# Substitutions in a minibinder against an oyster ryncolin-4-like protein

The target, a ryncolin-4-like protein from Ostreidae (possibly a single domain of it): MDGSTDFQGKKWADYARGNDAIHVLTKAGNQKLRIDVTRFSGVSGNATYSTFIVNNATNKYKLTIGGYKGSAGFKDNMSYHNGMYFSTTDSGNDQYGSNCAEKFGNGWWFNQCHRSNLNGKDYRKPSSAFNALTWYKWSDKNLHGHLKSAQMMIKPK

The starting design, a 66-residue minibinder: EEVFSADNVWLFIKRNDLVFIASSSSGDEIAFSSESEPKDKIEILEVTDDYIKFEYNGKKYKLRLR

The predicted pose of the binder on its target:
Amino acid sequence: MDGSTDFQGKKWADYARGNDAIHVLTKAGNQKLRIDVTRFSGVSGNATYSTFIVNNATNKYKLTIGGYKGSAGFKDNMSYHNGMYFSTTDSGNDQYGSNCAEKFGNGWWFNQCHRSNLNGKDYRKPSSAFNALTWYKWSDKNLHGHLKSAQMMIKPK
Amino acid sequence: EEVFSADNVWLFIKRNDLVFIASSSSGDEIAFSSESEPKDKIEILEVTDDYIKFEYNGKKYKLRLR
Repeated sequence: MDGSTDFQGKKWADYARGNDAIHVLTKAGNQKLRIDVTRFSGVSGNATYSTFIVNNATNKYKLTIGGYKGSAGFKDNMSYHNGMYFSTTDSGNDQYGSNCAEKFGNGWWFNQCHRSNLNGKDYRKPSSAFNALTWYKWSDKNLHGHLKSAQMMIKPK
Repeated sequence: EEVFSADNVWLFIKRNDLVFIASSSSGDEIAFSSESEPKDKIEILEVTDDYIKFEYNGKKYKLRLR
């Protein structure tokens, strides 16, 4: 009992309900994605993606994402994941070949492996662990992209 | 059964699951837990091309996709 949030969805079945919902919400292309993040120092950043589409289960919830706009000094760490299938600890569909999801312990649109991991572990305190909630090269010094918090939102265009 | 339109709401996602819905047009919100503890999770009941039905705190809701 480490006091952290304990939803640690690991397997394909753990993500199916939510990903099916996100698929039907996004398939027509009429929604955009907003991401808000905060460092442990209190600095905030945000991104908006005017293209955010998640495919159906048969197509492994493939991500289509683009049209980045971000707050000053923020980074586009979702385009690295554009076109990736969703992977889980029991269903590896990444470009790495050794199942990044198993290594990181969560489901995500892994590539080789990631530049963002917004399903990463919430350590609830500063940590250098690479499996943490992550936005690459955007964190407090020596935290390897580890964030205090992240929020994903789907909004009408 | 309360009904929302996807054109009028912000939909909050945590761990690739819907966790919170806020109305953008009326200022009314249905607050679902977005905290680290899963006390007030949405239970998705049905997903179709036209709507999502879900349950929250024993009440049923419908989110229209158009």

The site had two main parts. A target strand, Q151 to K155, paired with the binder's second strand through backbone hydrogen bonds from binder L11 and I13. Beside it, a helical stretch of the target presented A21, I22, V24 and L25 to hydrophobic binder side chains, with charged R17, D20 and K27 at the margins. A binder loop carrying R15 and N16 reached target F7, Y15, N19, F86 and N119.

All structures and outcomes here were computed, not measured, so even plausible effects on binding remain predictions. Each variant was made from the best design so far and compared with it. Substitutions always refer to the binder.

## 1. W10V + F12Y + D17Q + I44V

On the binder's pairing strand, W10 lay against target M153 and K155, and F12 against target Q151 and M153. Binder D17 touched target G18, and binder I44 touched target R17.

Predicted binding was stronger, and all four substitutions were carried forward. Binder V10 and Y12 kept the same partners, so a large ring was apparently unnecessary at position 10. Binder Q17 hydrogen-bonded to the backbone of target D14, and binder V44 gained a backbone hydrogen bond to target R17. Removing an acid near target D14 may have helped, though no single substitution could be credited.

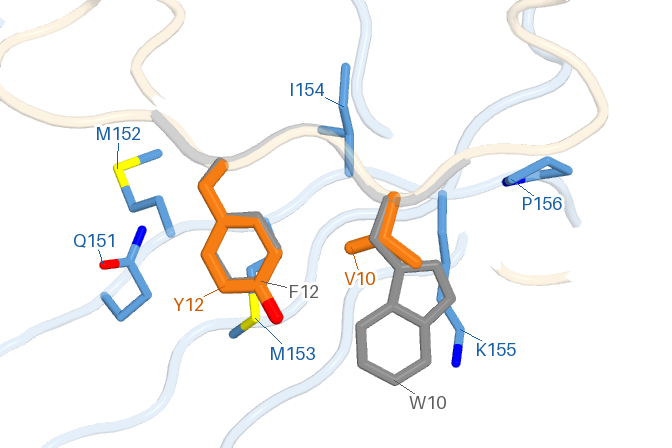
W10V and F12Y beside target Q151 to P156, with old side chains in gray, new ones in orange and target residues in blue. Throughout, dashed lines are the polar contacts of just the one model drawn; the description keeps to bonds found in a majority of the models.

## 2. N8M

Binder N8, in the loop before the pairing strand, only grazed target P156.

Methionine here was expected to reduce affinity sharply. It brushed target K155, the binder shifted, and binder I13 lost its backbone hydrogen bonds to target Q151 and M152. A short polar residue may help shape this loop and so position the strand that follows.

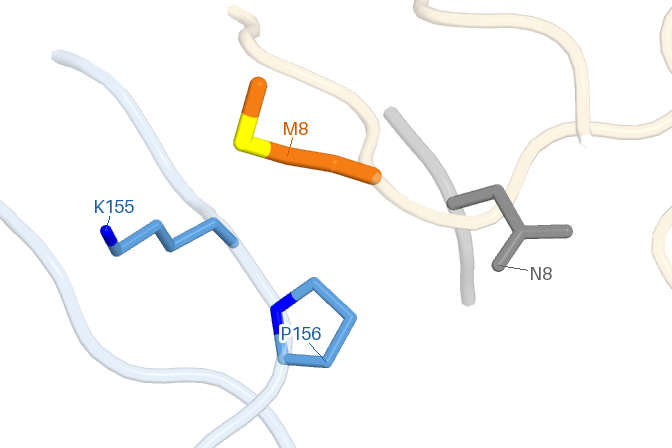
N8M with target K155 and P156.

## 3. V44W

Binder V44, on the fifth strand, rested against target R17 and hydrogen-bonded to it through the backbone.

The tryptophan variant scored far below the best design so far. Its ring lay on target A21, V24 and L25, but the binder moved, losing the position 44 contacts with target R17 and the bond from binder I13 to target Q151. Binder I52 had already covered that hydrophobic patch, so the added bulk probably forced a poorer fit.

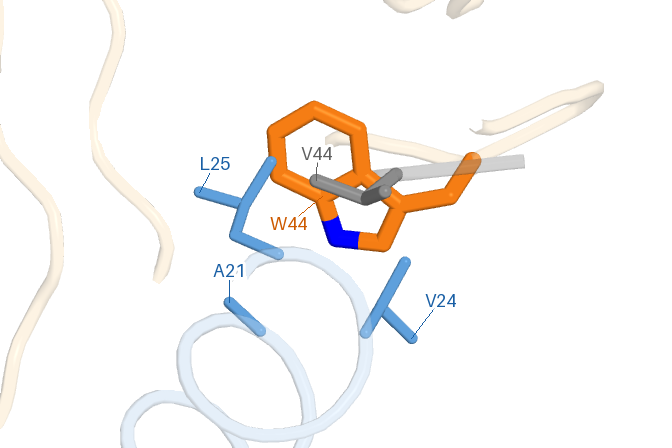
V44W with target A21, V24 and L25, the old binder laid onto the new pose.

## 4. N8I + Q17W + V44Q + I52V

Binder N8 skimmed target P156, binder Q17 bonded to the backbone of target D14, and binder V44 met target R17. Binder I52 covered target A21, V24 and L25.

The combination was predicted to be strongly deleterious. No reliable bound arrangement emerged, so new contacts could not be assigned. Both the hydrophobic residue at position 8 and the shorter side chain at 52 were plausible contributors.

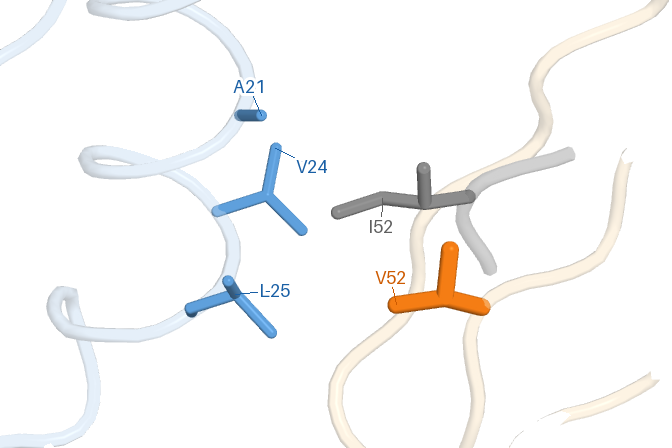
I52V with target A21, V24 and L25.

## 5. N8Q + R15L + L45N + L65F

Binder R15 lay against target F7, and binder L65 against target V24 and L25. Binder N8 and L45 had only marginal contact with target P156 and R17, respectively.

Predicted binding was much weaker. In a shifted pose, binder L15 met target N119 instead of F7, and binder F65 left the helix for target P156. Binder Q8 and N45 made no lasting contact. Uncovering the helix may have been costly, although position 8 had also changed.

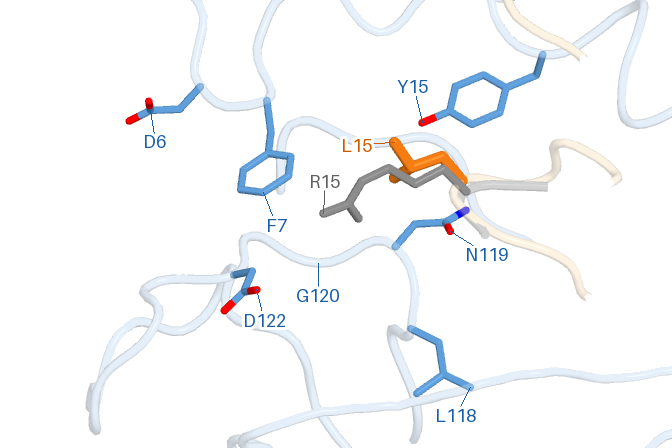
R15L among target D6, F7, Y15, N119 and D122.

## 6. A6M + L45I + V47A + L63I

Binder V47 sat on target D20, A21 and V24. The others made light contact: binder A6 with target L25, Q31 and P156, binder L45 with target R17, and binder L63 with target L25.

This set was expected to reduce affinity greatly. Binder M6 reached target L25, but binder L65 lost it, and binder A47 no longer reached target A21. Neither new isoleucine held a contact, and binder I13 lost its bond to target Q151. Looser packing over the helix was one possible cause.

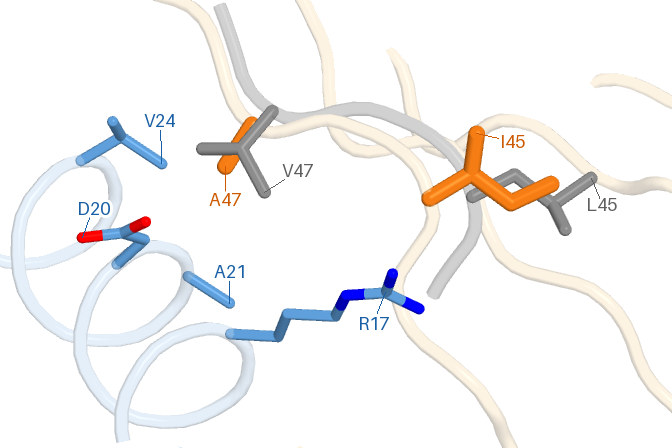
V47A and L45I with target R17, D20, A21 and V24.

## 7. A6K + N8D + F54L + L65I

Binder A6 was at the fringe of target L25, Q31 and P156, and binder N8 just reached target P156. Binder F54 had no consistent target contact, while binder L65 covered target V24 and L25.

The substitutions were predicted to be beneficial, and all four were kept. Binder K6 lay along target L25 and hydrogen-bonded to target N30. Binder D8, L54 and I65 behaved much like their predecessors. Lysine's hydrocarbon stem and polar tip could suit this edge of the hydrophobic patch, but its effect was not isolated.

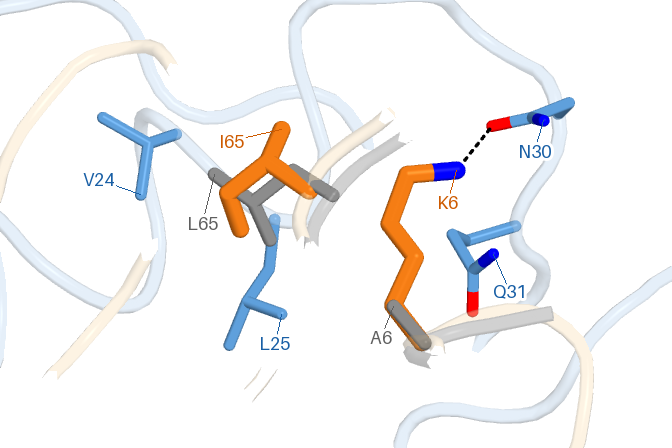
A6K and L65I with target V24, L25, N30 and Q31.

## 8. V44I

This substitution restored the starting residue where binder V44 packed against, and hydrogen-bonded to, target R17.

Predicted binding was essentially unchanged, and valine stayed. Isoleucine kept the packing without the backbone hydrogen bond. The position seemed to accept either β-branched residue, in contrast to tryptophan, suggesting that I44V had contributed little to variant 1.

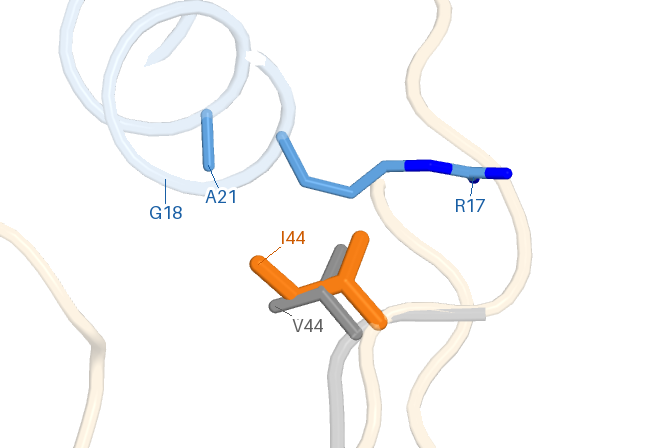
V44I with target R17, G18 and A21.

## 9. D7R

Binder D7, in the loop beside K6, hydrogen-bonded to target Q31.

With arginine, the variant scored below the best design so far. The hydrogen bond disappeared, leaving a glancing contact with target P156. A short carboxylate can accept a bond from a glutamine amide, a role that arginine's long, hydrogen-donating side chain probably could not fill.

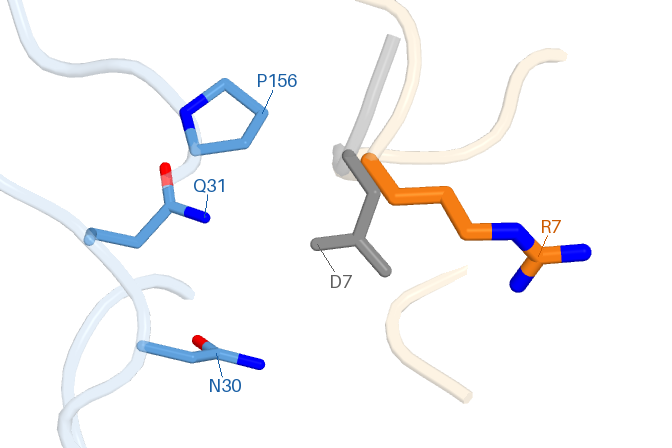
D7R with target N30, Q31 and P156.

## 10. Y12F + N16G + Q17K + V44I

Binder N16 nestled against target Y15, I22 and F86 and hydrogen-bonded to target N19 and N119. Binder Y12 lay on target Q151 and M153, binder Q17 now on target F7, and binder V44 on target R17.

Predicted binding was far weaker. Binder F12, K17 and I44 kept those partners, but binder G16 retained only a backbone bond to target N119. Binder K6 and I13 lost their bonds to target N30 and Q151, although binder R15 gained a salt bridge to target D122. Removing the asparagine side chain was the likeliest cause.

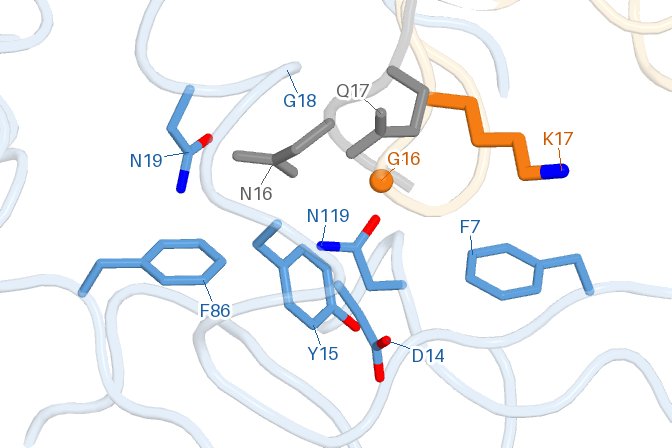
N16G and Q17K with target F7, D14, Y15, N19, F86 and N119.

## 11. D7Y + V9M + N16I + D49E

Binder D7 bonded to target Q31, binder N16 to target N19 and N119, and binder D49 formed a salt bridge with target K27. Binder V9 lightly touched target I154 to P156.

Together these were predicted to be highly deleterious, and the binder could not be placed with confidence. Isoleucine cannot reproduce an amide's hydrogen bonds, which may have mattered at position 16, but the aspartate at 7 was lost too.

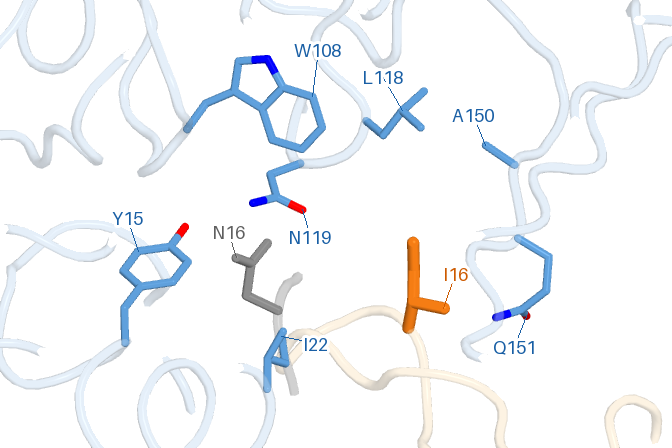
N16I near target Y15, I22, W108 and N119, the variant laid onto the earlier design's pose.

## 12. N16P + V44F + L45F + V47A

Binder N16 occupied its niche by target Y15, N19 and N119. On the binder's fifth strand, V44 contacted target R17, L45 grazed it, and V47 covered target D20, A21 and V24.

The variant scored far lower, with no dependable model of the complex. Proline removes the amide and constrains the backbone, while phenylalanine at 44 could have crowded the interface as tryptophan seemed to. These effects could not be separated.

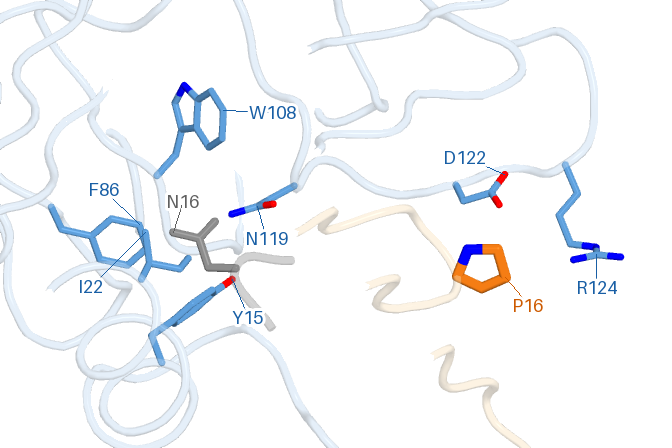
N16P near target Y15, I22, F86 and N119, the variant laid onto the earlier design's pose.

## 13. V9T + L11F + D49Q + I65V

Binder L11 packed against target L25 and I154 and paired with the latter's backbone, while binder V9 skirted target I154 to P156. Binder D49 was salt-bridged to target K27, and binder I65 covered target V24 and L25.

The set was predicted to be neutral and was not kept. Binder T9 and F11 preserved the old contacts. Binder Q49 gave up the salt bridge, and binder V65 held only target V24. Those lost contacts were perhaps dispensable, unless the larger side chain at 11 compensated.

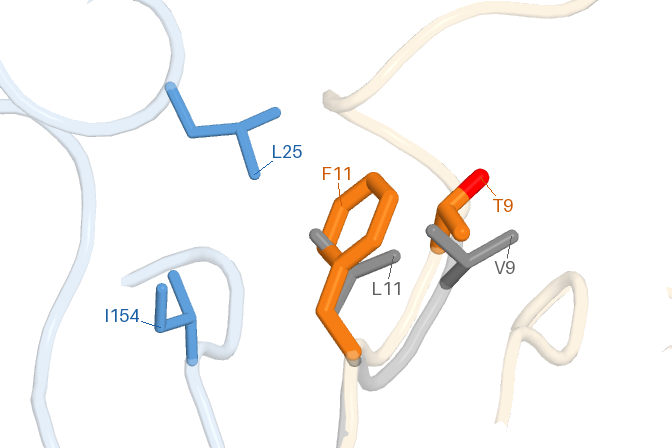
L11F and V9T with target L25 and I154.

## 14. K6T + V9R + Y12N + I13V

Binder I13 packed against target I22, M152 and I154, with backbone bonds to target Q151 and M152. Binder Y12 covered target Q151 and M153, binder K6 engaged target L25 and N30, and binder V9 was peripheral.

A large reduction in affinity was expected. Binder V13 lost its packing on target M152 and its bond to Q151, binder N12 lost target M153, and binder T6 lost target N30. Binder R9 stayed peripheral. The smaller side chains probably left the strand pairing poorly supported.

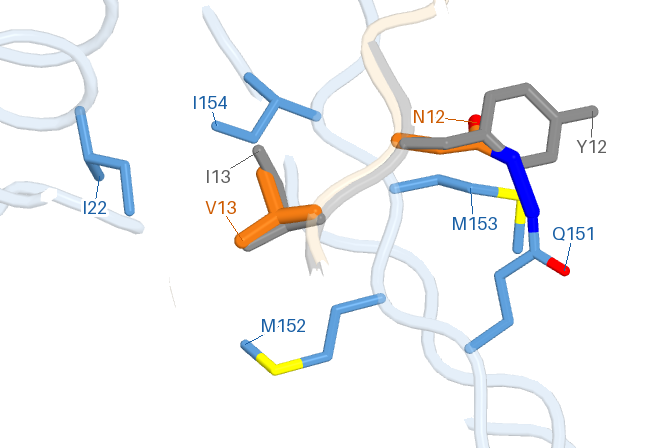
I13V and Y12N with target I22 and Q151 to I154.

## 15. D7L + N16Q + K41L + I65V

Binder D7 hydrogen-bonded to target Q31, and binder N16 to target N19 and N119. Binder I65 lay on target V24 and L25, whereas binder K41 had no regular partner.

Predicted binding was again much weaker, and the binder shifted. Binder Q16 and L41 held no target contact, binder L7 only brushed target L25, and binder V65 kept just target V24. Glutamine's extra methylene may have put the amide out of register, though the loss of binder D7 could also have contributed.

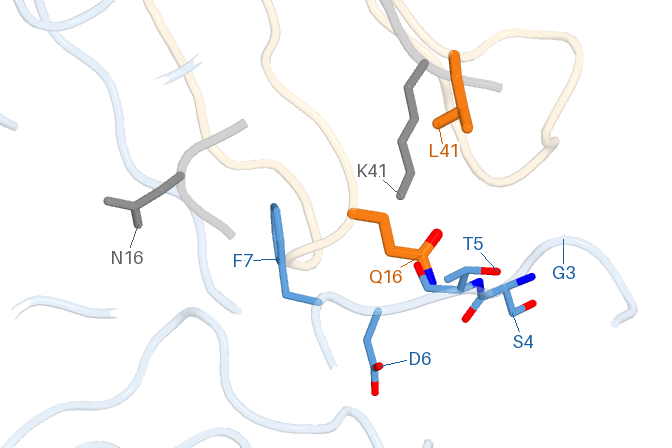
N16Q and K41L with target G3 to F7, the old binder laid onto the new pose.

## 16. N57D

Binder N57 sat in a loop with no persistent target contact.

Aspartate scored about level with the best design so far and was not adopted. It made no contact either, consistent with a position too remote for this charge to matter.

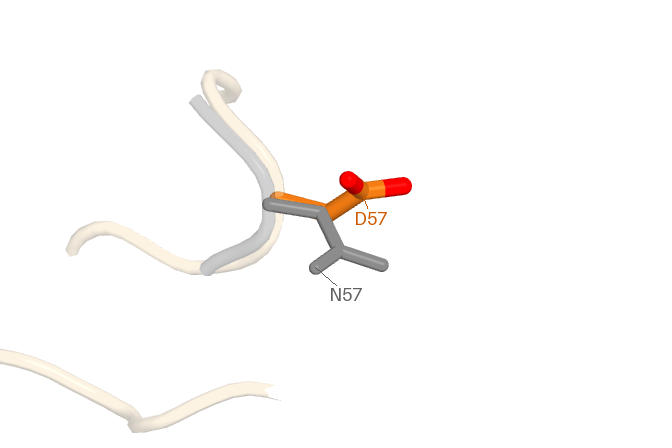
N57D, with no target residue close enough to be drawn.

## 17. F20G

Binder F20, on the third strand, did not consistently touch the target.

Glycine was expected to enhance affinity and was kept. It made no target contact, and binder L11 lost its packing on target I154 while keeping the backbone bond. The contacts did not explain the gain.

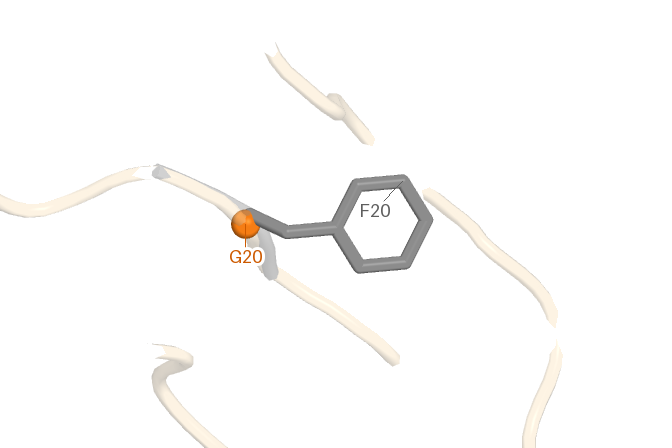
F20G, with no target residue close enough to be drawn.

## The final design and the target's preferences

Variant 17 was the best overall, with a confidently modelled interface and predicted binding far stronger than the starting design's. It carried A6K + N8D + W10V + F12Y + D17Q + F20G + I44V + F54L + L65I.

Its sequence: EEVFSKDDVVLYIKRNQLVGIASSSSGDEIAFSSESEPKDKIEVLEVTDDYIKLEYNGKKYKLRIR

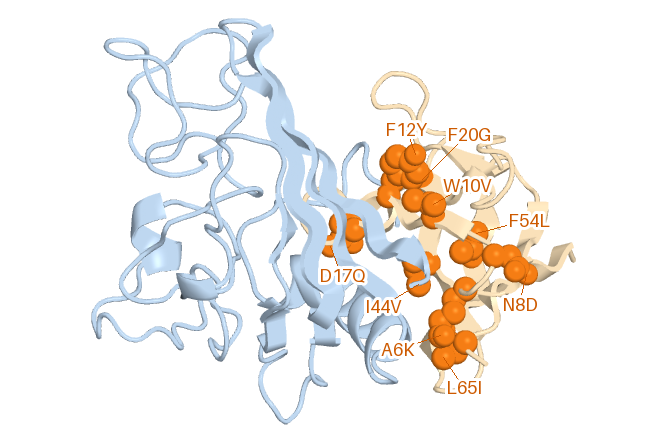
The final complex, with the target in pale blue, the binder in pale orange and side chains that differ from the start as orange spheres.

The predictions favored a binder strand paired with target M152 and I154, supported by isoleucine at binder position 13, leucine or phenylalanine at 11, and an aromatic ring at 12. Valine sufficed at 10. Asparagine was favored at binder position 16, bonding to target N19 and N119. Every variant replacing it scored far lower, although each carried other substitutions.

Over the target helix, the predictions favored moderate aliphatic side chains: valine or isoleucine at binder position 44, valine at 47, isoleucine at 52, and isoleucine or leucine at 65. At the rim, they favored lysine at binder position 6 for target L25 and N30, aspartate at 7 for target Q31, and asparagine or aspartate at 8. The salt bridge to target K27 appeared less important.

The clearest things to avoid, each tested alone, were methionine at binder position 8, tryptophan at 44 and arginine at 7. More generally, the predictions disfavored added hydrophobic contact that came at the cost of the backbone hydrogen bonds along the target strand.